The target is a cupin domain-containing protein from Actinomycetes.

Target sequence: MAEPRLFLTEPAICLSAAGGVQIATPPRLNLIVGTQLMAVKLVLPAGFDHPWHNHPEHESMGVVVRGRVRMRIGDDDDIELGPGDVWHHPVGVYHSTHAPEEAWVVEMHSPLRPDLVGLQNKE

Starting binder, a nanobody numbered sequentially along its chain: EVQLVESGGGLVQAGGSLRLSCAASGFTFSNKVMTWYRQAPGKEREWVAAITSDGITLYADSVKGRFTISRDNSKNTVYLQMNSLKPEDTAVYYCNVPIWDSSGEVTEYWGQGTQVTVSS

Modelled complex:
Amino acid sequence: MAEPRLFLTEPAICLSAAGGVQIATPPRLNLIVGTQLMAVKLVLPAGFDHPWHNHPEHESMGVVVRGRVRMRIGDDDDIELGPGDVWHHPVGVYHSTHAPEEAWVVEMHSPLRPDLVGLQNKE
Amino acid sequence: EVQLVESGGGLVQAGGSLRLSCAASGFTFSNKVMTWYRQAPGKEREWVAAITSDGITLYADSVKGRFTISRDNSKNTVYLQMNSLKPEDTAVYYCNVPIWDSSGEVTEYWGQGTQVTVSS
């Protein structure tokens, strides 16, 4: 079965920092930016941890493509997501994500993430 | 060498206006997304506005309707027109451009910033 093709940035971008904030377990990403929404394919390294945070001005939905991730969303118990499972991060709701082993996910954001749109900037 | 130089900051009374400029050099400006961030004392840096190479503009909710981002590719300059300023707009304003290379490594370039102070 052929891999899904994302016609985004190539090669994948190593996201070691965004908006001046260093990222300790940098994922690799590709992105497509539309006018009202964007999609990000993420390869989360083993041990990836994005701690408790929220996004006051946007929401996201995503799907696990490969591997497993553990999430906490709002006041709910931790959940484990595997391939084909989908999540929703509502506007302003705190959440966290952990990947004990490498995982691949696609996450869609609306409105556009201004901290990510600049990643279209190739040398 | 990539350089970003902000100017146009200052002290202004609430309700006033300022226009910030960011002069860019050392890279191909016309095809880059350019972004303004700000940082108030004791707070994390936050994004304010972005403009794509084809002129699509994005704004933080806190500034929509009051701030306008624009660019002039002939001068390699991005602007931020700030109207109806409020004391909570007080911050150092930074111009930013992230650029990634063919190996996938991203370098974020920042200017030194320009201080905007809005008195009540």

All structures and binding outcomes here are computed predictions, not measurements.

## Candidate 1

The template, meaning the best design so far, begins as the starting nanobody. Glu105Asp shortens an acidic side chain in its CDR3 loop that only grazes target Cys14 and Arg28. Is binding impaired by this mutation?

Result: No, predicted binding is about the same, and the template is unchanged. Asp105 grazes Cys14 alone, so the brush with Arg28 probably matters little.

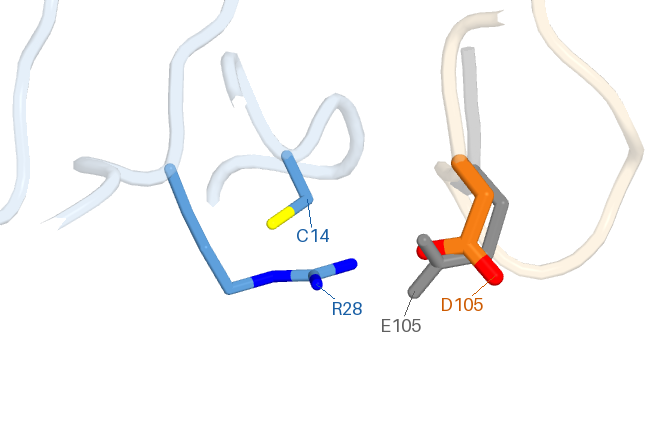
Glu105Asp, with the old side chain in gray, the new one in orange, and target Cys14 and Arg28 in blue. Dashes in these pictures mark polar contacts in a single prediction; only those that persist from model to model count as bonds in the text.

## Candidate 2

Binder Ser102 and Ser103, in CDR3, lightly touch target Pro11, with Ser102 also near target Glu123 and Ser103 near Arg28. Does Ser102Phe/Ser103Tyr reduce affinity?

Result: Yes, predicted affinity falls sharply, and no reliable bound arrangement emerges. The loop may not accommodate aromatic rings in place of these small polar groups, though either mutation could be responsible.

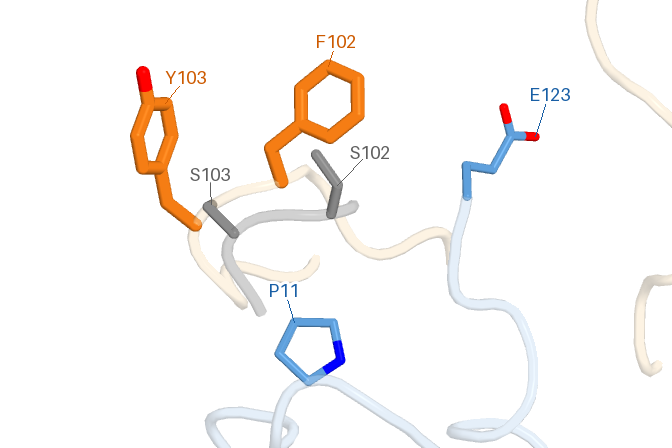
Ser102Phe/Ser103Tyr beside target Pro11 and Glu123.

## Candidate 3

In the binder's CDR1, Lys32 rests against target Asn121 and hydrogen-bonds to the backbone of Lys122. Does Lys32Thr compromise binding?

Result: Yes, modelled binding is severely compromised. The binder cannot be placed with confidence, plausibly because the short, branched threonine lacks lysine's reach to the target backbone.

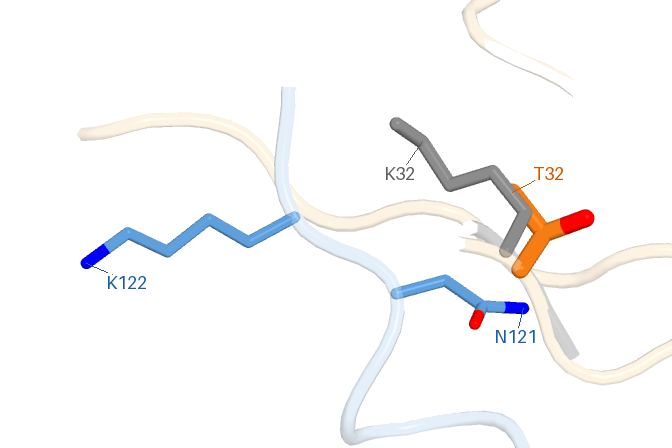
Lys32Thr with target Asn121 and Lys122.

## Candidate 4

Binder Pro98, in CDR3, lies against target Gly118, and its backbone hydrogen-bonds to target Asn121. Is binding impaired by Pro98Asp?

Result: Yes, it is predicted to be impaired. Asp98 keeps the hydrogen bond but loses contact with Gly118. Likely costs are the loss of proline's rigidity and a charge placed at the interface without a partner.

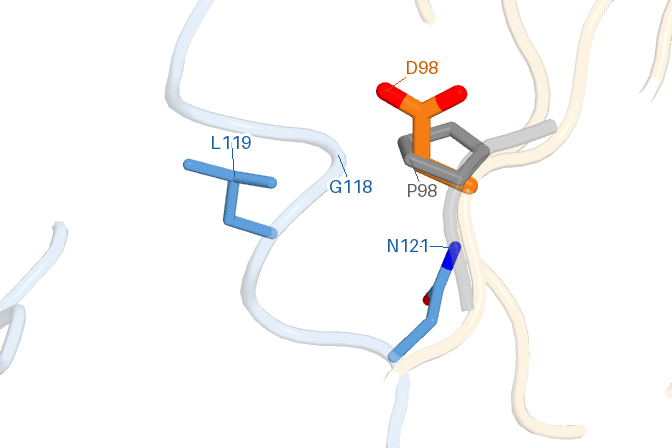
Pro98Asp near target Gly118, Leu119 and Asn121.

## Candidate 5

In CDR3, Pro98 meets target Gly118 and Asn121, Gly104 pairs backbone to backbone with target Cys14, and Glu105 skims target Cys14 and Arg28. Does Pro98Phe/Gly104Asp/Glu105Met lower affinity?

Result: Yes, computed affinity drops steeply. With no dependable model of the complex, contacts cannot explain why. Added bulk at position 98 and lost flexibility at 104 are both possible causes.

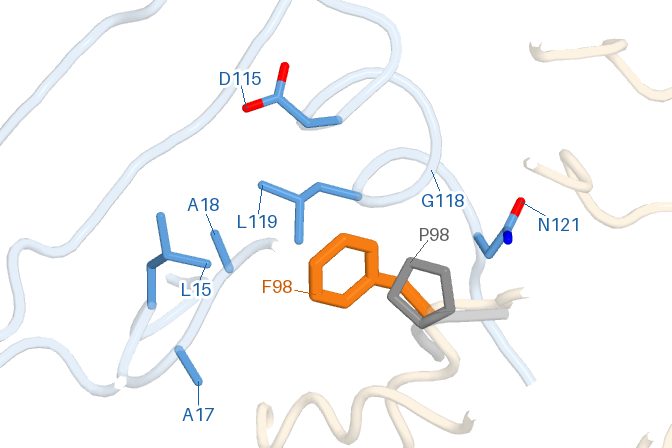
Pro98Phe among target residues including Leu15, Asp115, Gly118 and Leu119.

## Candidate 6

Lys32Glu reverses the charge of the CDR1 residue that contacts target Asn121 and the backbone of Lys122. Does it compromise binding?

Result: Yes, predicted binding suffers greatly, and the binder finds no convincing position. Lysine can donate a hydrogen bond to a backbone carbonyl and a glutamate side chain normally cannot, which may explain the loss.

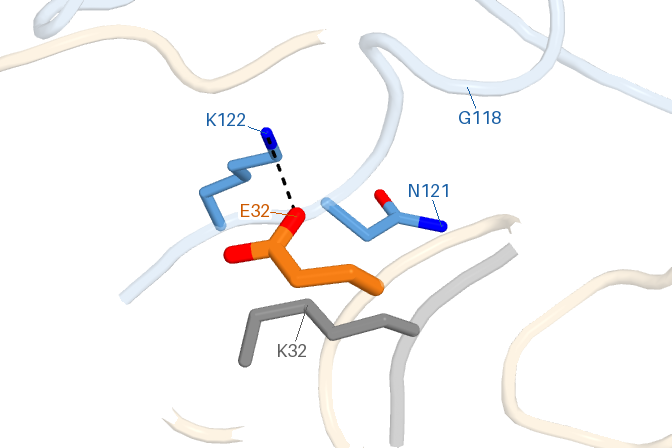
Lys32Glu alongside target Gly118, Asn121 and Lys122.

## Candidate 7

In CDR3, Ile99 touches target Glu123 and Gly104 bonds to the target backbone at Cys14. Binder Trp100 spreads over target Thr9, Glu10, Pro11, Ile13, Asn121 and Lys122, and hydrogen-bonds to the backbones of Leu119, Asn121 and Glu123. Is binding impaired by Ile99Asn/Trp100Arg/Gly104Glu?

Result: Yes, the prediction is for weaker binding. Asn99 shifts to target Asn121 and Lys122, while Arg100 covers less surface and loses the backbone bond to Glu123. Glu104 gains a salt bridge to target Lys122, but the looser hold on Glu123 may outweigh it.

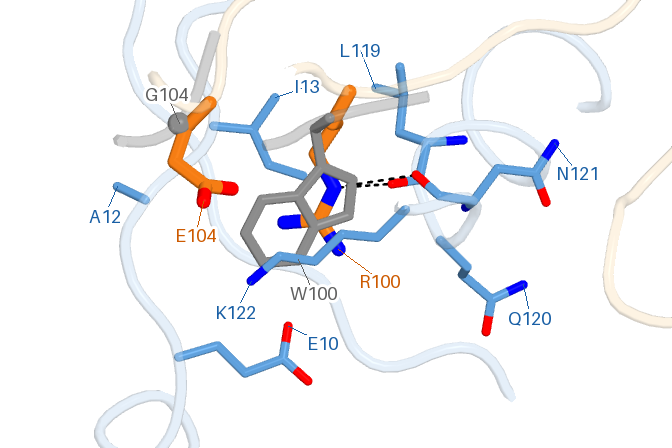
Trp100Arg/Gly104Glu amid target residues including Glu10, Ile13, Asn121 and Lys122.

## Candidate 8

Binder Pro98 contacts target Gly118 and Asn121. Further along CDR3, Asp101 sits near the target's similarly charged Glu123, and Glu105 brushes target Cys14 and Arg28. Does Pro98Phe/Asp101Asn/Glu105Gln reduce affinity?

Result: Yes, affinity is expected to decrease. Phe98 adds contact with target Leu119 and Asn101 meets Glu123 without repulsion, while Gln105 brushes only Cys14. However, binder Glu108 loses contact with target Ala18, hinting that the large ring disturbs its surroundings.

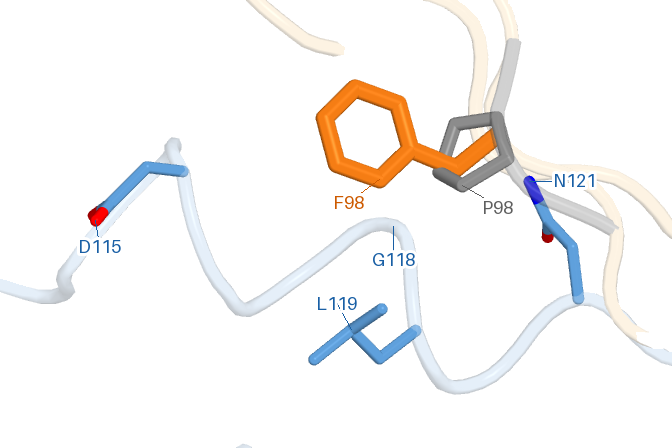
Pro98Phe with target Asp115, Gly118, Leu119 and Asn121.

## Candidate 9

Binder Gly55, in CDR2, has no lasting contact with the target. Binder Trp100 covers target Thr9 to Pro11, Ile13, Asn121 and Lys122, and bonds to the backbone at Leu119, Asn121 and Glu123. Does Gly55Asp/Trp100Ser compromise binding?

Result: It doesn't; it strengthens predicted binding, and this candidate becomes the template. Ser100 gives up the broad packing and the Leu119 bond, but keeps the backbone pairing with Asn121 and Glu123 and adds a hydrogen bond to the Asn121 backbone. The like-charge approach of binder Asp101 to Glu123 also disappears. A small side chain may let the backbones settle together more comfortably, though Asp55 could contribute too.

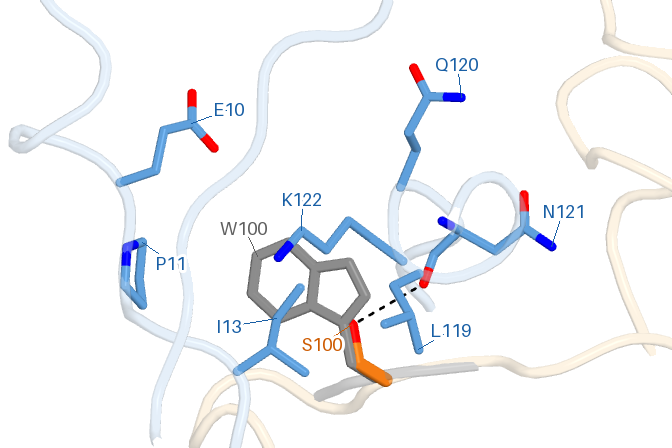
Trp100Ser near target residues including Pro11, Ile13, Leu119 and Asn121.

## Candidate 10

In the template's CDR3, Pro98 touches target Gly118 and Asn121, and Ser100 pairs with target Asn121 and Glu123. Binder Glu108 lies against target Ala18 and Gly19 and hydrogen-bonds to the backbones of Gly19 and Gly20. Is binding impaired by Pro98Val/Ser100Arg/Glu108Asp?

Result: Yes, modelled binding is impaired. Val98 retains proline's contacts. Arg100 forms a salt bridge with target Glu10 but approaches the target's positive Lys122. Asp108 merely grazes target Ala17, which suggests it is too short to reach the backbone that glutamate holds.

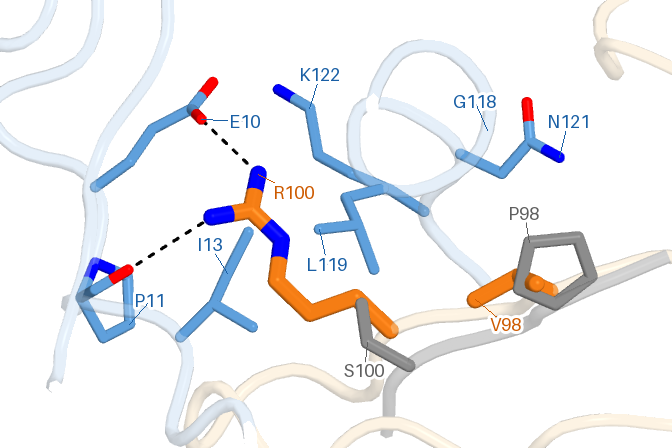
Pro98Val/Ser100Arg with target residues including Glu10, Gly118, Asn121 and Lys122.

## Candidate 11

Binder Val33, in CDR1, nestles against target Val117 and Gly118 and bonds through its backbone to Asn121. In CDR3, Ile99 leans on target Glu123. Does Val33Thr/Ile99Asn lower affinity?

Result: Yes, computed affinity decreases. Thr33 keeps only Gly118, Asn99 scarcely reaches target Leu119 and Asn121, and binder Lys32 loses its hold on target Asn121 and Lys122. Making these nonpolar positions polar seems to loosen the whole patch.

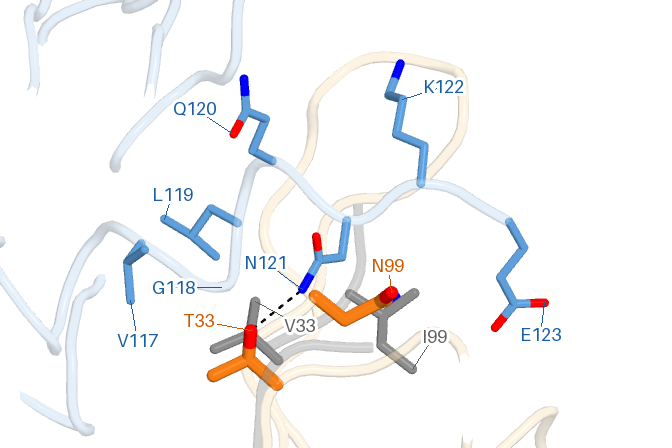
Val33Thr/Ile99Asn along the target stretch from Val117 to Glu123.

## Candidate 12

Val106Ile adds a carbon to a CDR3 side chain that sits against Leu119, in a target helix. Does it compromise binding?

Result: It doesn't; binding is predicted to strengthen, and Ile106 joins the template. Its partner is still Leu119, so no new contact explains the gain. The larger hydrophobic group may simply fill the space better.

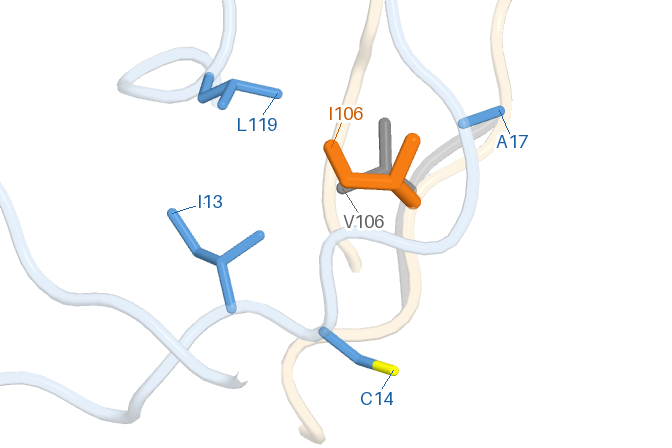
Val106Ile beside target Ile13, Cys14, Ala17 and Leu119.

## Candidate 13

Binder Val33 contacts target Val117 and Gly118, binder Pro98 also meets Gly118, and both bond through their backbones to target Asn121. Binder Glu105 skims target Cys14 and Arg28. Is binding impaired by Val33Ile/Pro98Thr/Glu105Asp?

Result: Not at all; predicted binding is enhanced, and all three mutations enter the template. Ile33 keeps valine's contacts and also reaches target Gln120. Thr98 retains the Asn121 bond but leaves Gly118, Asp105 skims only Cys14, and binder Ile106 shifts from target Leu119 to Leu15. Fuller packing of Ile33 against the helix is a plausible reason, but that mutation is not tested alone.

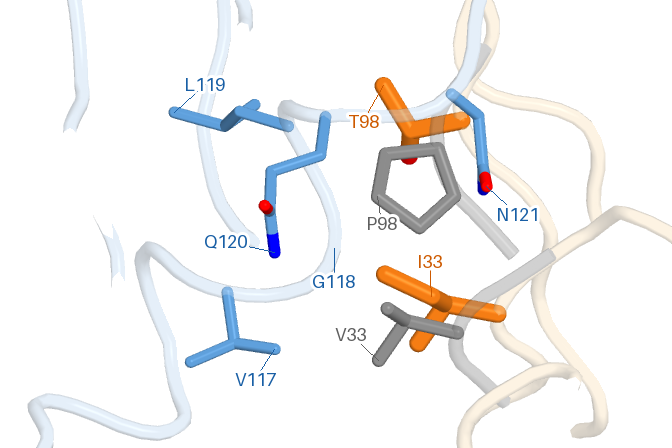
Val33Ile/Pro98Thr with the target stretch from Val117 to Asn121.

## Candidate 14

The template's Lys32 still lies against target Asn121 and bonds to the backbone of Lys122. Does Lys32Asn, which puts a short, neutral amide in CDR1, reduce affinity?

Result: Yes, predicted affinity decreases greatly. Asn32 touches Asn121 but makes no bond to Lys122. Together with threonine and glutamate, this suggests that the position needs lysine's length, its positive charge or both.

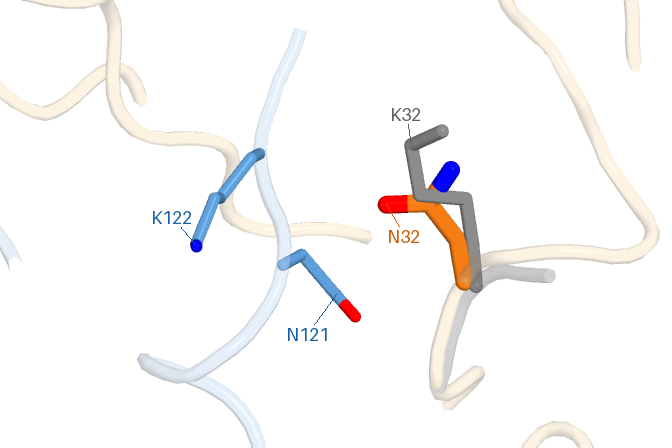
Lys32Asn next to target Asn121 and Lys122.

## Candidate 15

In CDR1, Ile33 contacts target Val117, Gly118, Gln120 and Asn121. In CDR3, Gly104 pairs with the backbone of target Cys14. Does Ile33Thr/Gly104Met compromise binding?

Result: Yes, computed binding is far weaker. Thr33 loses Gln120. Met104 keeps the Cys14 bond and adds contact with target Pro11, Ala12 and Ile13, yet binder Asp101 parts from target Glu123. Poorer packing on the helix, strain from replacing glycine, or both may be responsible.

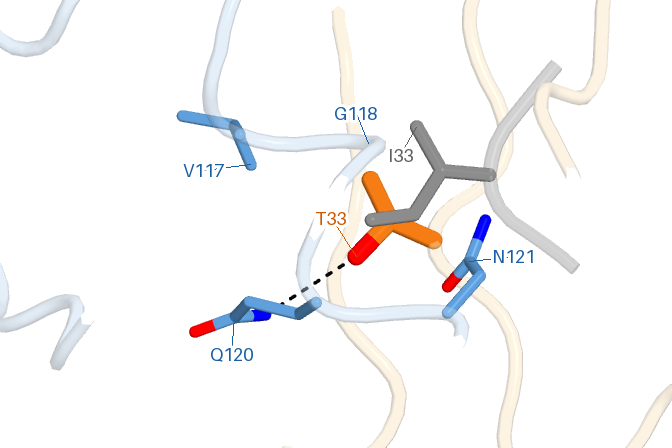
Ile33Thr near target Val117, Gly118, Gln120 and Asn121.

## Candidate 16

In CDR3, Ser102 brushes target Pro11 and Glu123, while Ile106 rests on target Leu15. Is binding impaired by Ser102Thr/Ile106Ser?

Result: Yes, binding is expected to weaken. Thr102 makes the same faint contacts, while Ser106 trades the Leu15 packing for a hydrogen bond to the backbone of target Cys14. That bond probably fails to repay the lost hydrophobic contact.

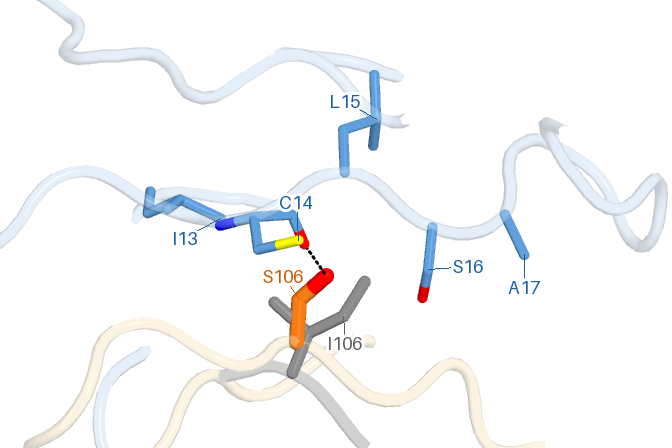
Ile106Ser along the target stretch from Ile13 to Ala17.

## The best design

Candidate 13 is the best overall, carrying Val33Ile/Gly55Asp/Pro98Thr/Trp100Ser/Glu105Asp/Val106Ile. It is predicted to bind far better than the starting nanobody, with moderate confidence in the modelled interface.

Final sequence: EVQLVESGGGLVQAGGSLRLSCAASGFTFSNKIMTWYRQAPGKEREWVAAITSDDITLYADSVKGRFTISRDNSKNTVYLQMNSLKPEDTAVYYCNVTISDSSGDITEYWGQGTQVTVSS

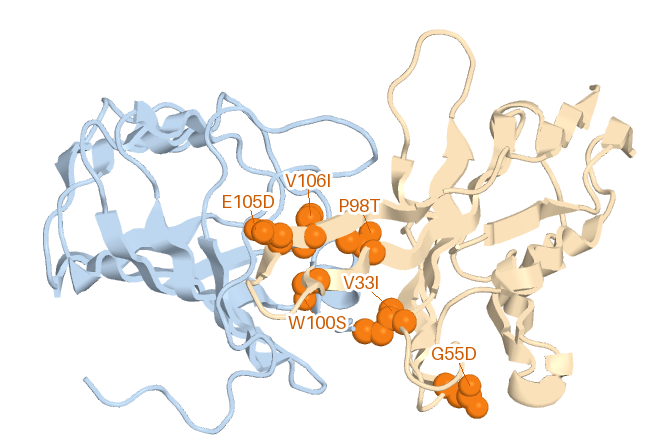
The whole final complex, with the target in pale blue, the binder in pale orange and the mutated side chains as orange spheres.

## What this target wants

The predictions favor a binder that grips the target from Val117 to Glu123, relying heavily on backbone hydrogen bonds. The clearest preference is for lysine at binder position 32, where every replacement tried is very costly. They also favor a branched hydrophobic residue at 33, isoleucine at 99, threonine or proline at 98 and a small serine at 100, although most of this evidence comes from combined mutations.

Along target Cys14 to Gly20, the favored binder has glycine at 104, hydrophobic isoleucine at 106 and a glutamate at 108 long enough to reach the target backbone. Binder Trp47 and Leu58 lie against target Pro114, and binder Trp110 against target Gly19 and Gly20, but no candidate tests them.

The predictions disfavor aspartate at binder position 98. They also disfavor the combinations that put polar residues at 33, 99 or 106, arginine at 100, aromatic rings at 98, 102 and 103, a side chain at 104 or a shorter acid at 108. On the whole, they reward modest additions of hydrophobic bulk that leave the hydrogen bonds to the target backbone intact.